Our target is a zinc ribbon domain-containing protein from Desulfobacterales: MEINFECKKCGSIFSSDVGIIKINEQTFRPDFEKPIICPECGIRTIDEVFLTELGQSQMTEATMDI

Our starting binder is an antibody Fv, its heavy chain (HC) and light chain (LC) each numbered sequentially: VH: QVKLVESGGGVVQPGRSLRLSCEASGFTFSNDNMHWVRQAPGKGLEWVAVIRYDRGEKYYADSVKGRFTISRDNSKNTVFMQMDSLRAEDTAVYYCHRSRLLGKRYLDYWGQGTLVTVSS VL: DIQMTQSPSTLSASVGDRVTITCRASQFPYIFLAWYQQKPGKAPKLLIYKVLMLHSGVPSRFSGSGSETHFTLTISSLQPDDVATYYCQEADSTTLTFGQGTKVEIK

Computed backbone of the complex, before any changes:
């Protein structure tokens, strides 16, 4: 699943294929199958990016079964 | 069609007790977590308590811990709340709710509620 | 410690106006953000769940948006039937938290 982010380090707005998205039932945080990859900065954690409004819509669609 | 009917409210003095009931129908009650949410007159919504579908876990708002006990009887499709040591600030309309699926925390159906008034 | 702050507390607008209500969370709720409508003397109703999903039977003039800690409920063209108090709500693994409410009126 592609998710749109903004890198907190460089400000790039990009899409990254994070694979399957699951919600951790203990923390309520998303778990991604694949790493978030900023085209300028490389691998980012979810805390090192902002989820854009497009990314929020994509996240919601990817978790419809929850 | 989902139906949730709250009852057991009334007027009581501070320090007394009440037991609320909520009868459920139109869904598989034994698969759903059940909540109580309250609303004081002219005020906003406040979550109060939850009991899991399997009765394994119960959680309470800090404002009611130690005074309120949530329970359920899955054979009667009923959730209860025993309210002890009632205070004036417990005056509210009390609503019961379901969580449709494990882990979901939005309240998709609301009954009419039952009014609890705690006054001298 | 989760806190929800809604703004404005009261909003007056004309029929047909675009109305925006905001909700700021102390922590990112990810998908666990919902909106409710409550008309005077009635129980609340679910409007929107998962930030942006319309609940069954909700008119399409309602929409949800936002990300991170800033979320909005928009009514694209205010109708008389929309006079109500609106609440945002988030959850973590153990508790639910409501905003303090926004009362919408027709001027």
């Amino acid at each position: 699943m592609e998710i749109n982010f903004e890198c907190k380090k460089c400000g790039s707005i990009f899409s990254s294929d994070v694979g399957i998205i699951k919600i951790n039932e203990q923390t309520f945080r998303p778990d991604f199958e694949k790493p978030i990859i900023c085209p300028e900065c490389g691998i980012r954690t979810i805390d090192e990016v902002f989820l854009t409004e497009l990314g929020q819509s994509q996240m919601t669609e990817a978790t419809m079964d929850i | 069609q989902v139906k949730l009917v709250e009852s057991g409210g009334g007027v009581v003095q501070p320090g007394r007790s009440l037991r609320l009931s909520c009868e459920a129908s139109g869904f598989t009650f034994s698969n759903d977590n059940m909540h109580w949410v309250r609303q004081a007159p002219g005020k906003g919504l406040e979550w109060v308590a939850v009991i899991r579908y399997d009765r394994g876990e119960k959680y309470y708002a800090d404002s009611v811990k130690g005074r309120f006990t949530i329970s359920r009887d899955n054979s009667k499709n009923t959730v209860f709340m025993q309210m002890d040591s009632l205070r004036a600030e417990d005056t509210a309309v009390y609503y019961c709710h379901r969580s449709r699926l494990l882990g979901k925390r939005y309240l998709d159906y609301w009954g009419q509620g039952t009014l609890v008034t705690v006054s001298s | 410690d989760i806190q929800m702050t809604q703004s404005p507390s009261t909003l007056s607008a004309s029929v047909g106006d675009r109305v925006t209500i905001t909700c700021r969370a102390s922590q990112f709720p990810y998908i666990f953000l919902a909106w409710y409508q409550q008309k005077p003397g009635k129980a609340p109703k679910l409007l929107i769940y998962k930030v942006l999903m319309l609940h069954s039977g909700v008119p399409s003039r309602f929409s949800g948006s936002g990300s991170e800690t800033h979320f909005t409920l928009t009514i694209s063209s205010l109708q008389p039937d929309d006079v109500a108090t609106y609440y945002c709500q988030e959850a973590d693994s153990t508790t639910l938290t409501f905003g303090q409410g926004t009362k919408v009126e027709i001027k």

Every structure and every change in binding here is a computed prediction, not a measurement.

Assuming the binder acquires LC p.Val51Tyr, the complex is predicted to be far less stable. Val51, in CDR-L2, rests against the target's Gln56, a helix residue. With tyrosine, the antibody cannot be placed reliably, so we have no new contacts to inspect. The ring may simply be too large for the space. The starting design remains the running best.

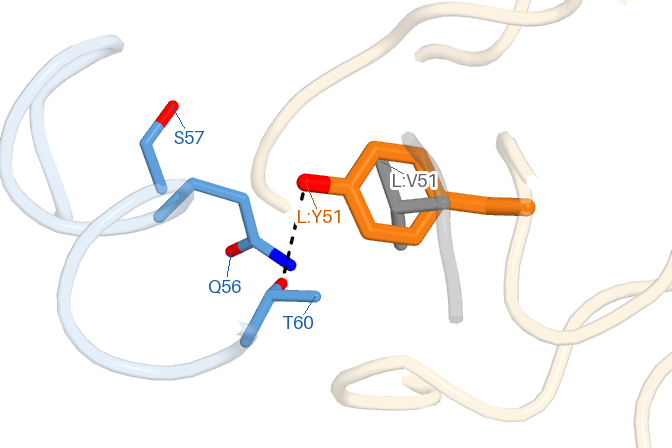
LC p.Val51Tyr is shown with the old side chain in gray, the new one in orange, and target Gln56, Ser57 and Thr60 in blue. These views use one predicted model apiece and draw its polar contacts as dashes; the description keeps to bonds found in a majority of the models.

LC p.Ser93Gln leaves us, by prediction, with about as good a binder. In CDR-L3, Ser93 hydrogen-bonds to the backbone of target Gln26 and touches target Phe28. Glutamine keeps the Phe28 contact and gives up the hydrogen bond, which suggests that this bond contributes little. We stay with the starting design.

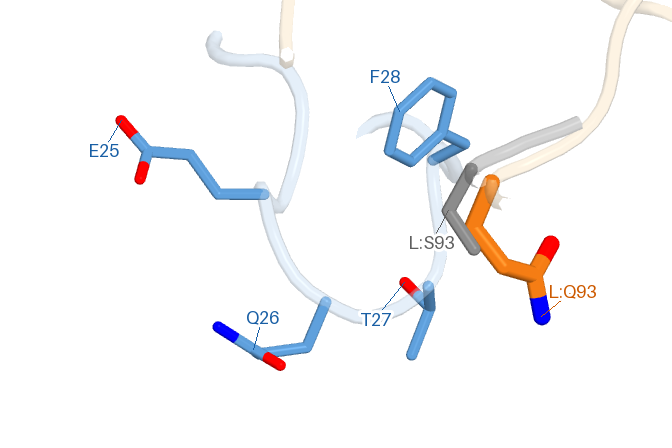
LC p.Ser93Gln appears beside target Glu25, Gln26, Thr27 and Phe28.

So, LC p.Tyr30Lys versus the running best: the variant is predicted to bind far more weakly. Tyr30, in CDR-L1, lies against target Arg29 and Pro30 and hydrogen-bonds to Arg29, while its backbone bonds to target Gln56. The lysine design yields no trustworthy arrangement of the complex. Plausibly, a positive charge is unwelcome beside that arginine. We keep tyrosine.

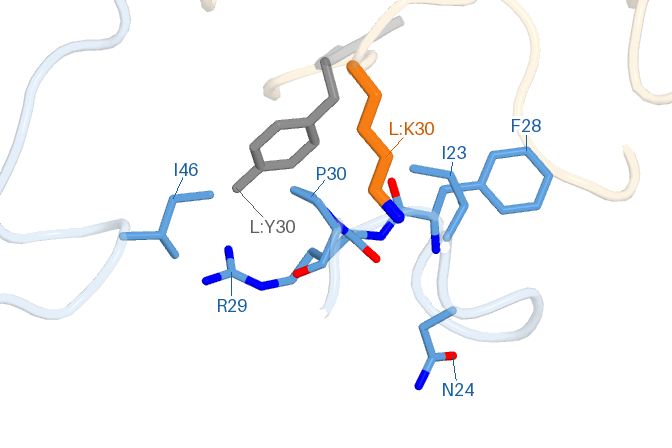
LC p.Tyr30Lys is laid onto the earlier design's pose, near target Phe28, Arg29, Pro30 and Ile46.

Predicted binding by the LC p.Ser93Pro design surpasses that of the running best. Proline cannot make serine's hydrogen bond, but its ring lies along target Gln26 and Thr27 as well as Phe28. Elsewhere, HC Leu102 picks up target Ile23 and Ile66, LC Tyr30 reaches target Phe28, and HC Lys104 leaves Ile66. Proline may both fit this surface and stiffen CDR-L3. We carry it forward.

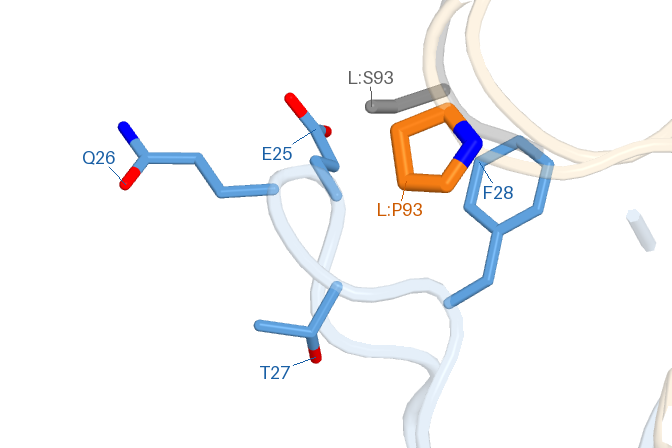
LC p.Ser93Pro is drawn with target Glu25, Gln26, Thr27 and Phe28.

HC p.Leu101Thr renders the antibody more potent at binding, as modelled. This CDR-H3 leucine sits against target Glu25, whereas threonine only grazes Glu25 and target Phe28. Meanwhile, LC Lys50 gains a hydrogen bond to the backbone of target Met64 and stops packing against target Thr60. A smaller, polar residue may be a better neighbor for glutamate, though the benefit could be indirect. Threonine joins the running best.

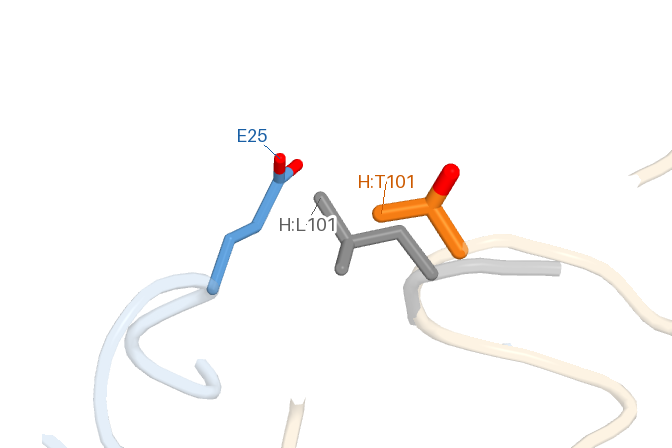
HC p.Leu101Thr is shown next to target Glu25.

If the binder now acquires LC p.Lys50Arg, we expect a far less stable complex. Lys50, in CDR-L2, hydrogen-bonds to the backbone of target Thr63, Met64 and Ile66. Arginine keeps those bonds and adds packing against Met64, but the bond from its own backbone to target Thr60 is gone. Perhaps accommodating the larger charged group displaces the loop. Lysine stays.

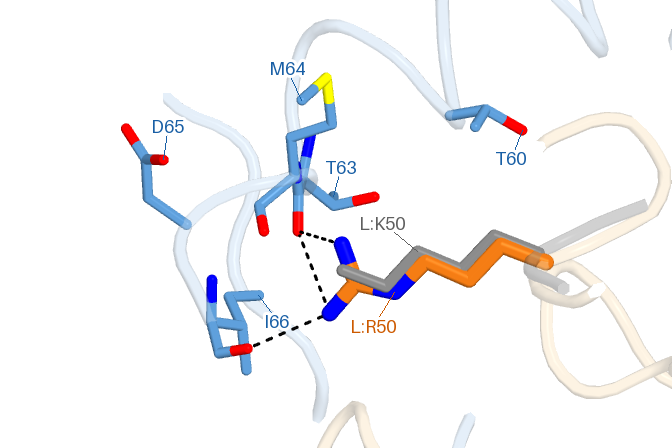
LC p.Lys50Arg appears with target Thr60, Thr63, Met64, Asp65 and Ile66.

LC p.Met53Val leaves the antibody a stronger predicted binder. Met53, also in CDR-L2, touches target Thr60 and Met64, and valine retains only Met64. However, LC Leu52 now reaches target Gln56, and LC Tyr30 reaches target Ile46. The shorter hydrophobic side chain may let the surrounding surfaces settle together. We take valine forward, along with the proline and threonine.

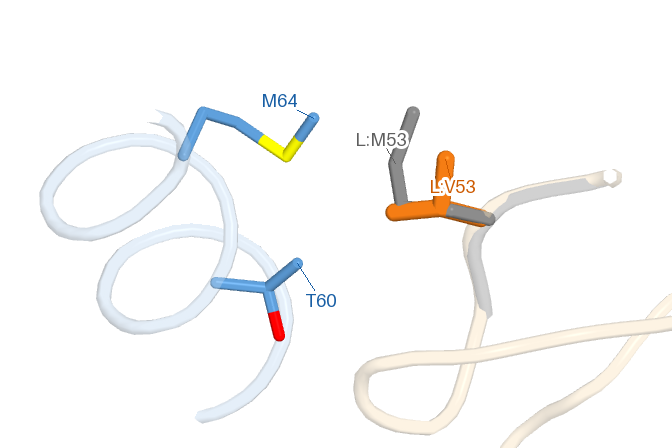
LC p.Met53Val is drawn beside target Thr60 and Met64.

Now LC p.Val51Ile versus the running best: the variant's computed binding is far weaker. Isoleucine still meets target Gln56, but LC Leu52 loses that residue, and LC Ile31 loses target Met59. We have added just one carbon. Taken with the tyrosine result, this suggests a tight space where extra bulk pushes neighboring contacts apart. We keep valine.

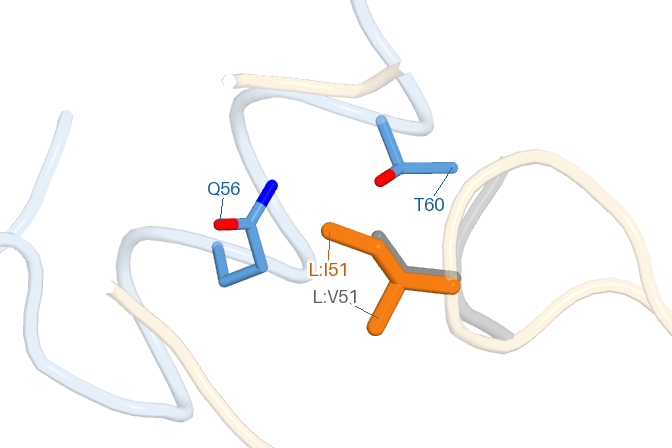
LC p.Val51Ile is shown with target Gln56 and Thr60.

Modelled binding by the LC p.Tyr30Thr design resembles that of the running best. We lose tyrosine's packing against target Phe28, Arg29, Pro30 and Ile46, and its hydrogen bond to Arg29. Threonine instead touches target Ile23 and bonds to the backbone of target Phe28, while keeping the backbone link to Gln56. The antibody's own LC Phe28 picks up target Pro30, although LC Leu52 and Ser67 slip off Gln56. These exchanges appear to balance, and tyrosine stays.

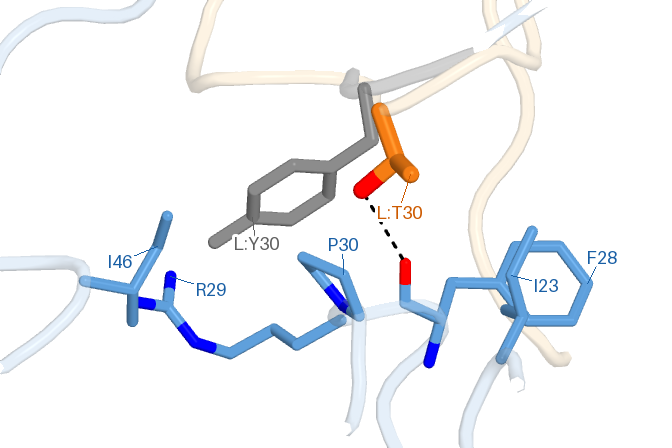
LC p.Tyr30Thr appears among target Ile23, Phe28, Arg29, Pro30 and Ile46.

LC p.Asp92Trp makes the antibody a less potent binder in the prediction. Asp92, in CDR-L3, only brushes target Phe28, and tryptophan does no more. So placing an aromatic ring near another does not guarantee useful packing. The contacts leave the decline unexplained, and we retain aspartate.

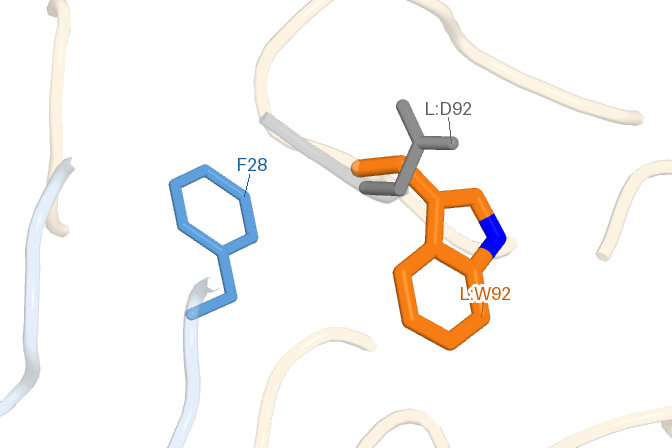
LC p.Asp92Trp is drawn near target Phe28.

Assuming the binder takes on LC p.Phe32Val, the modelled complex is far less stable. Phe32, in CDR-L1, spans target Ile23 and Phe28, while valine reaches only Phe28. LC Tyr30, Ile31 and Leu52 also lose target Ile46, Met59 and Gln56, respectively. Being hydrophobic is apparently not enough here, since the ring's reach seems to support the wider interface. Phenylalanine stays.

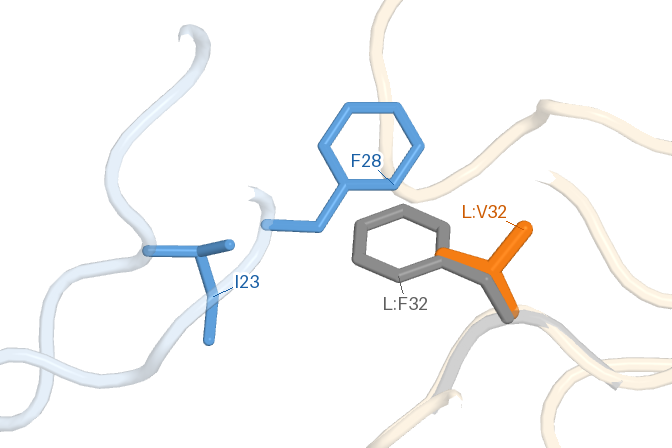
LC p.Phe32Val is shown beside target Ile23 and Phe28.

HC p.Arg105Met leaves a binder predicted to be about equally good. At this CDR-H3 position, both arginine and methionine lean on target Phe28, though the variant loses the contact between LC Leu52 and target Gln56. We can infer that arginine's long nonpolar stem matters more than its charge. The running best is unchanged.

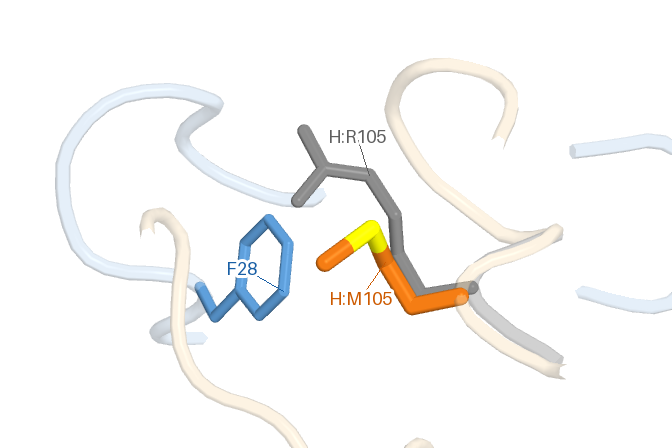
HC p.Arg105Met appears next to target Phe28.

So, LC p.Tyr49Ala against the running best: the variant is expected to bind more weakly. This framework tyrosine, just before CDR-L2, makes only glancing contact with target Met64, and alanine has no consistent contact at all. So light a touch explains little, though the ring might also brace the neighboring loop. We keep it.

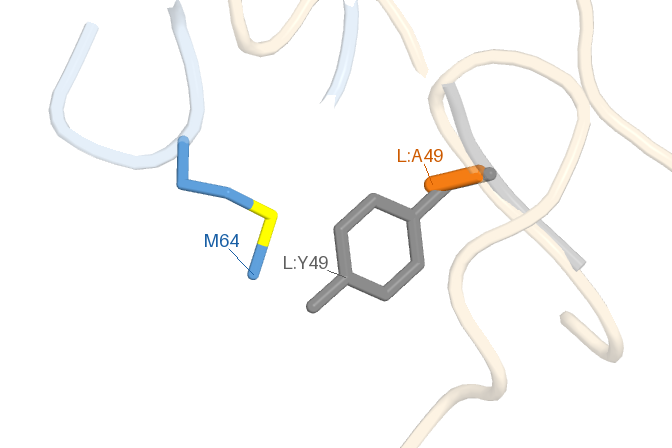
LC p.Tyr49Ala is drawn with target Met64.

Computed binding by the LC p.Pro93Ala design trails that of the running best. Alanine holds on to target Phe28 but loses Gln26 and Thr27. HC Leu102 also comes away from target Phe28, and LC Leu52 from target Gln56. This supports the idea that proline's ring offers something that smallness alone cannot. Proline stays.

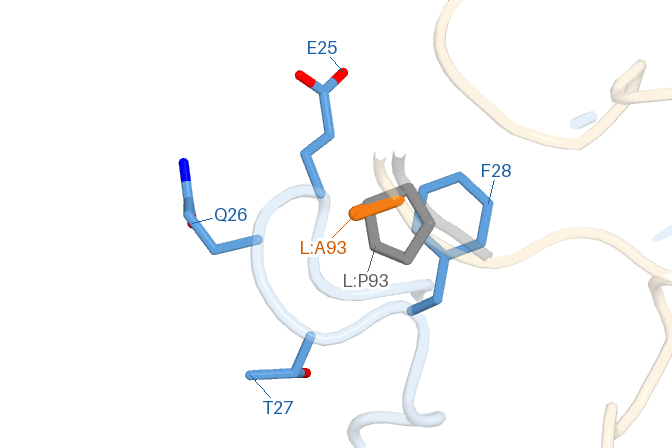
LC p.Pro93Ala is shown alongside target Glu25, Gln26, Thr27 and Phe28.

LC p.Pro93Phe renders the antibody far less potent at binding, by prediction. Where proline fits against target Gln26, Thr27 and Phe28, phenylalanine gives no dependable placement of the antibody. Flexible glutamine is tolerated in place of serine here, so the trouble may be the rigid bulk of the aromatic ring. We again keep proline.

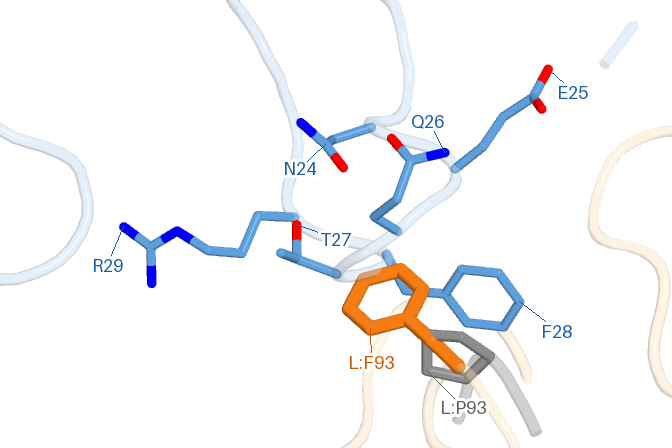
LC p.Pro93Phe is laid onto the earlier design's pose, beside target Asn24 through Arg29.

Should the binder acquire LC p.Ala91Gly, the complex is predicted to be less stable. In CDR-L3, alanine and glycine alike only skim target Phe28, but with glycine, LC Tyr30 loses its hydrogen bond to target Arg29. The threonine design at LC position 30 manages without that bond, so a more flexible CDR-L3 may be part of the cause. Alanine stays.

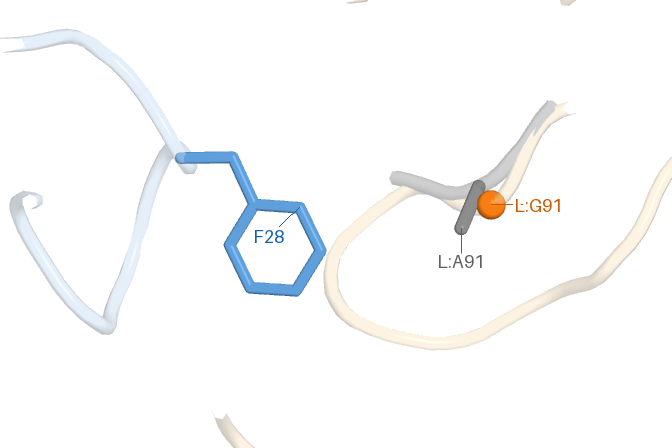
LC p.Ala91Gly appears near target Phe28.

LC p.Tyr30Lys, this time on the current running best, leaves a far weaker predicted binder. Now we can read the contacts. Lysine keeps only the backbone bond to target Gln56, losing tyrosine's hold on target Phe28, Arg29, Pro30 and Ile46. LC Ile31 also loses target Met59, and LC Phe32 loses target Ile23. Unlike threonine, lysine offers no replacement contacts, and Arg29 may repel it. We retain tyrosine.

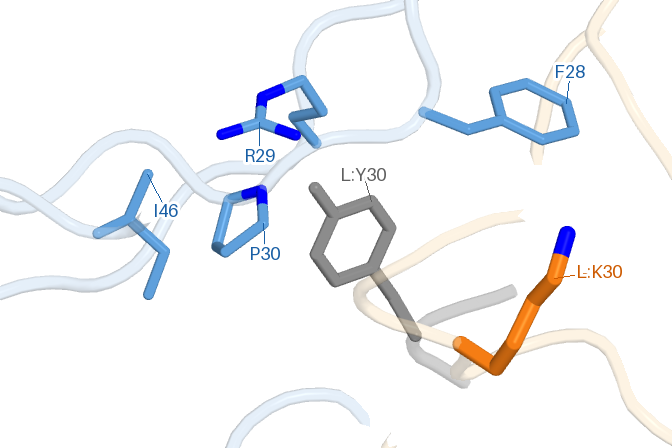
LC p.Tyr30Lys is drawn with target Phe28, Arg29, Pro30 and Ile46.

Our best design overall carries HC p.Leu101Thr + LC p.Met53Val + LC p.Ser93Pro. It is predicted to bind far better than the starting antibody, with moderate confidence in the modelled interface.

Here is its sequence: VH: QVKLVESGGGVVQPGRSLRLSCEASGFTFSNDNMHWVRQAPGKGLEWVAVIRYDRGEKYYADSVKGRFTISRDNSKNTVFMQMDSLRAEDTAVYYCHRSRTLGKRYLDYWGQGTLVTVSS VL: DIQMTQSPSTLSASVGDRVTITCRASQFPYIFLAWYQQKPGKAPKLLIYKVLVLHSGVPSRFSGSGSETHFTLTISSLQPDDVATYYCQEADPTTLTFGQGTKVEIK

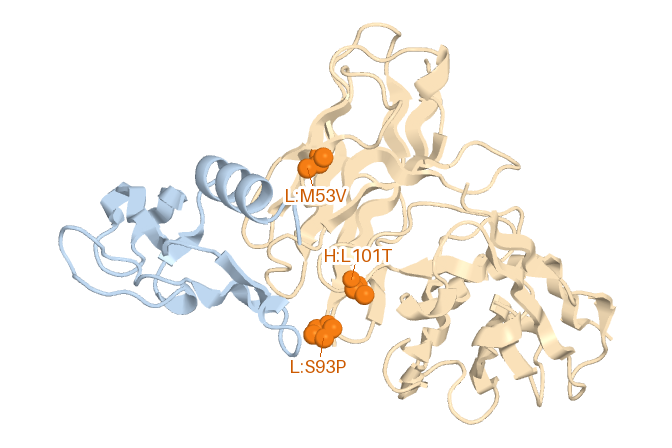
The whole final complex shows the target in pale blue and the binder in pale orange, with HC Thr101, LC Val53 and LC Pro93 as orange spheres.

So what does this target want? Around its Ile23 and Phe28, the predictions favor nonpolar cover. LC Phe32 and HC Leu102 span both residues, LC Pro93 fits along target Gln26 to Phe28, and HC position 105 supplies a long side chain that need not be charged. Beside target Arg29 and Pro30, LC position 30 can use either tyrosine's broad packing or threonine's hydrogen bond to the target backbone.

Along the target's helix and tail, from Gln56 to Ile66, the predictions favor a closely fitted CDR-L2: lysine at LC position 50 to bond with the tail's backbone, compact valines at 51 and 53, and Leu52 against the helix. LC Ile31 covers target Met59, and LC Phe28, Ser67 and Glu68 meet target Leu51, although these positions, like LC Leu52 and HC Leu102, remain untested. Near target Glu25, small, polar threonine is favored over leucine at HC position 101.

The substitutions to avoid, in these predictions, all lie in the LC: extra bulk at 51, lysine at 30, arginine at 50, large aromatics at 92 or 93, and trimming Phe32, Tyr49, Ala91 or Pro93. Close fit seems to count for more than chemical resemblance, since even valine to isoleucine or lysine to arginine can cost a great deal of predicted binding.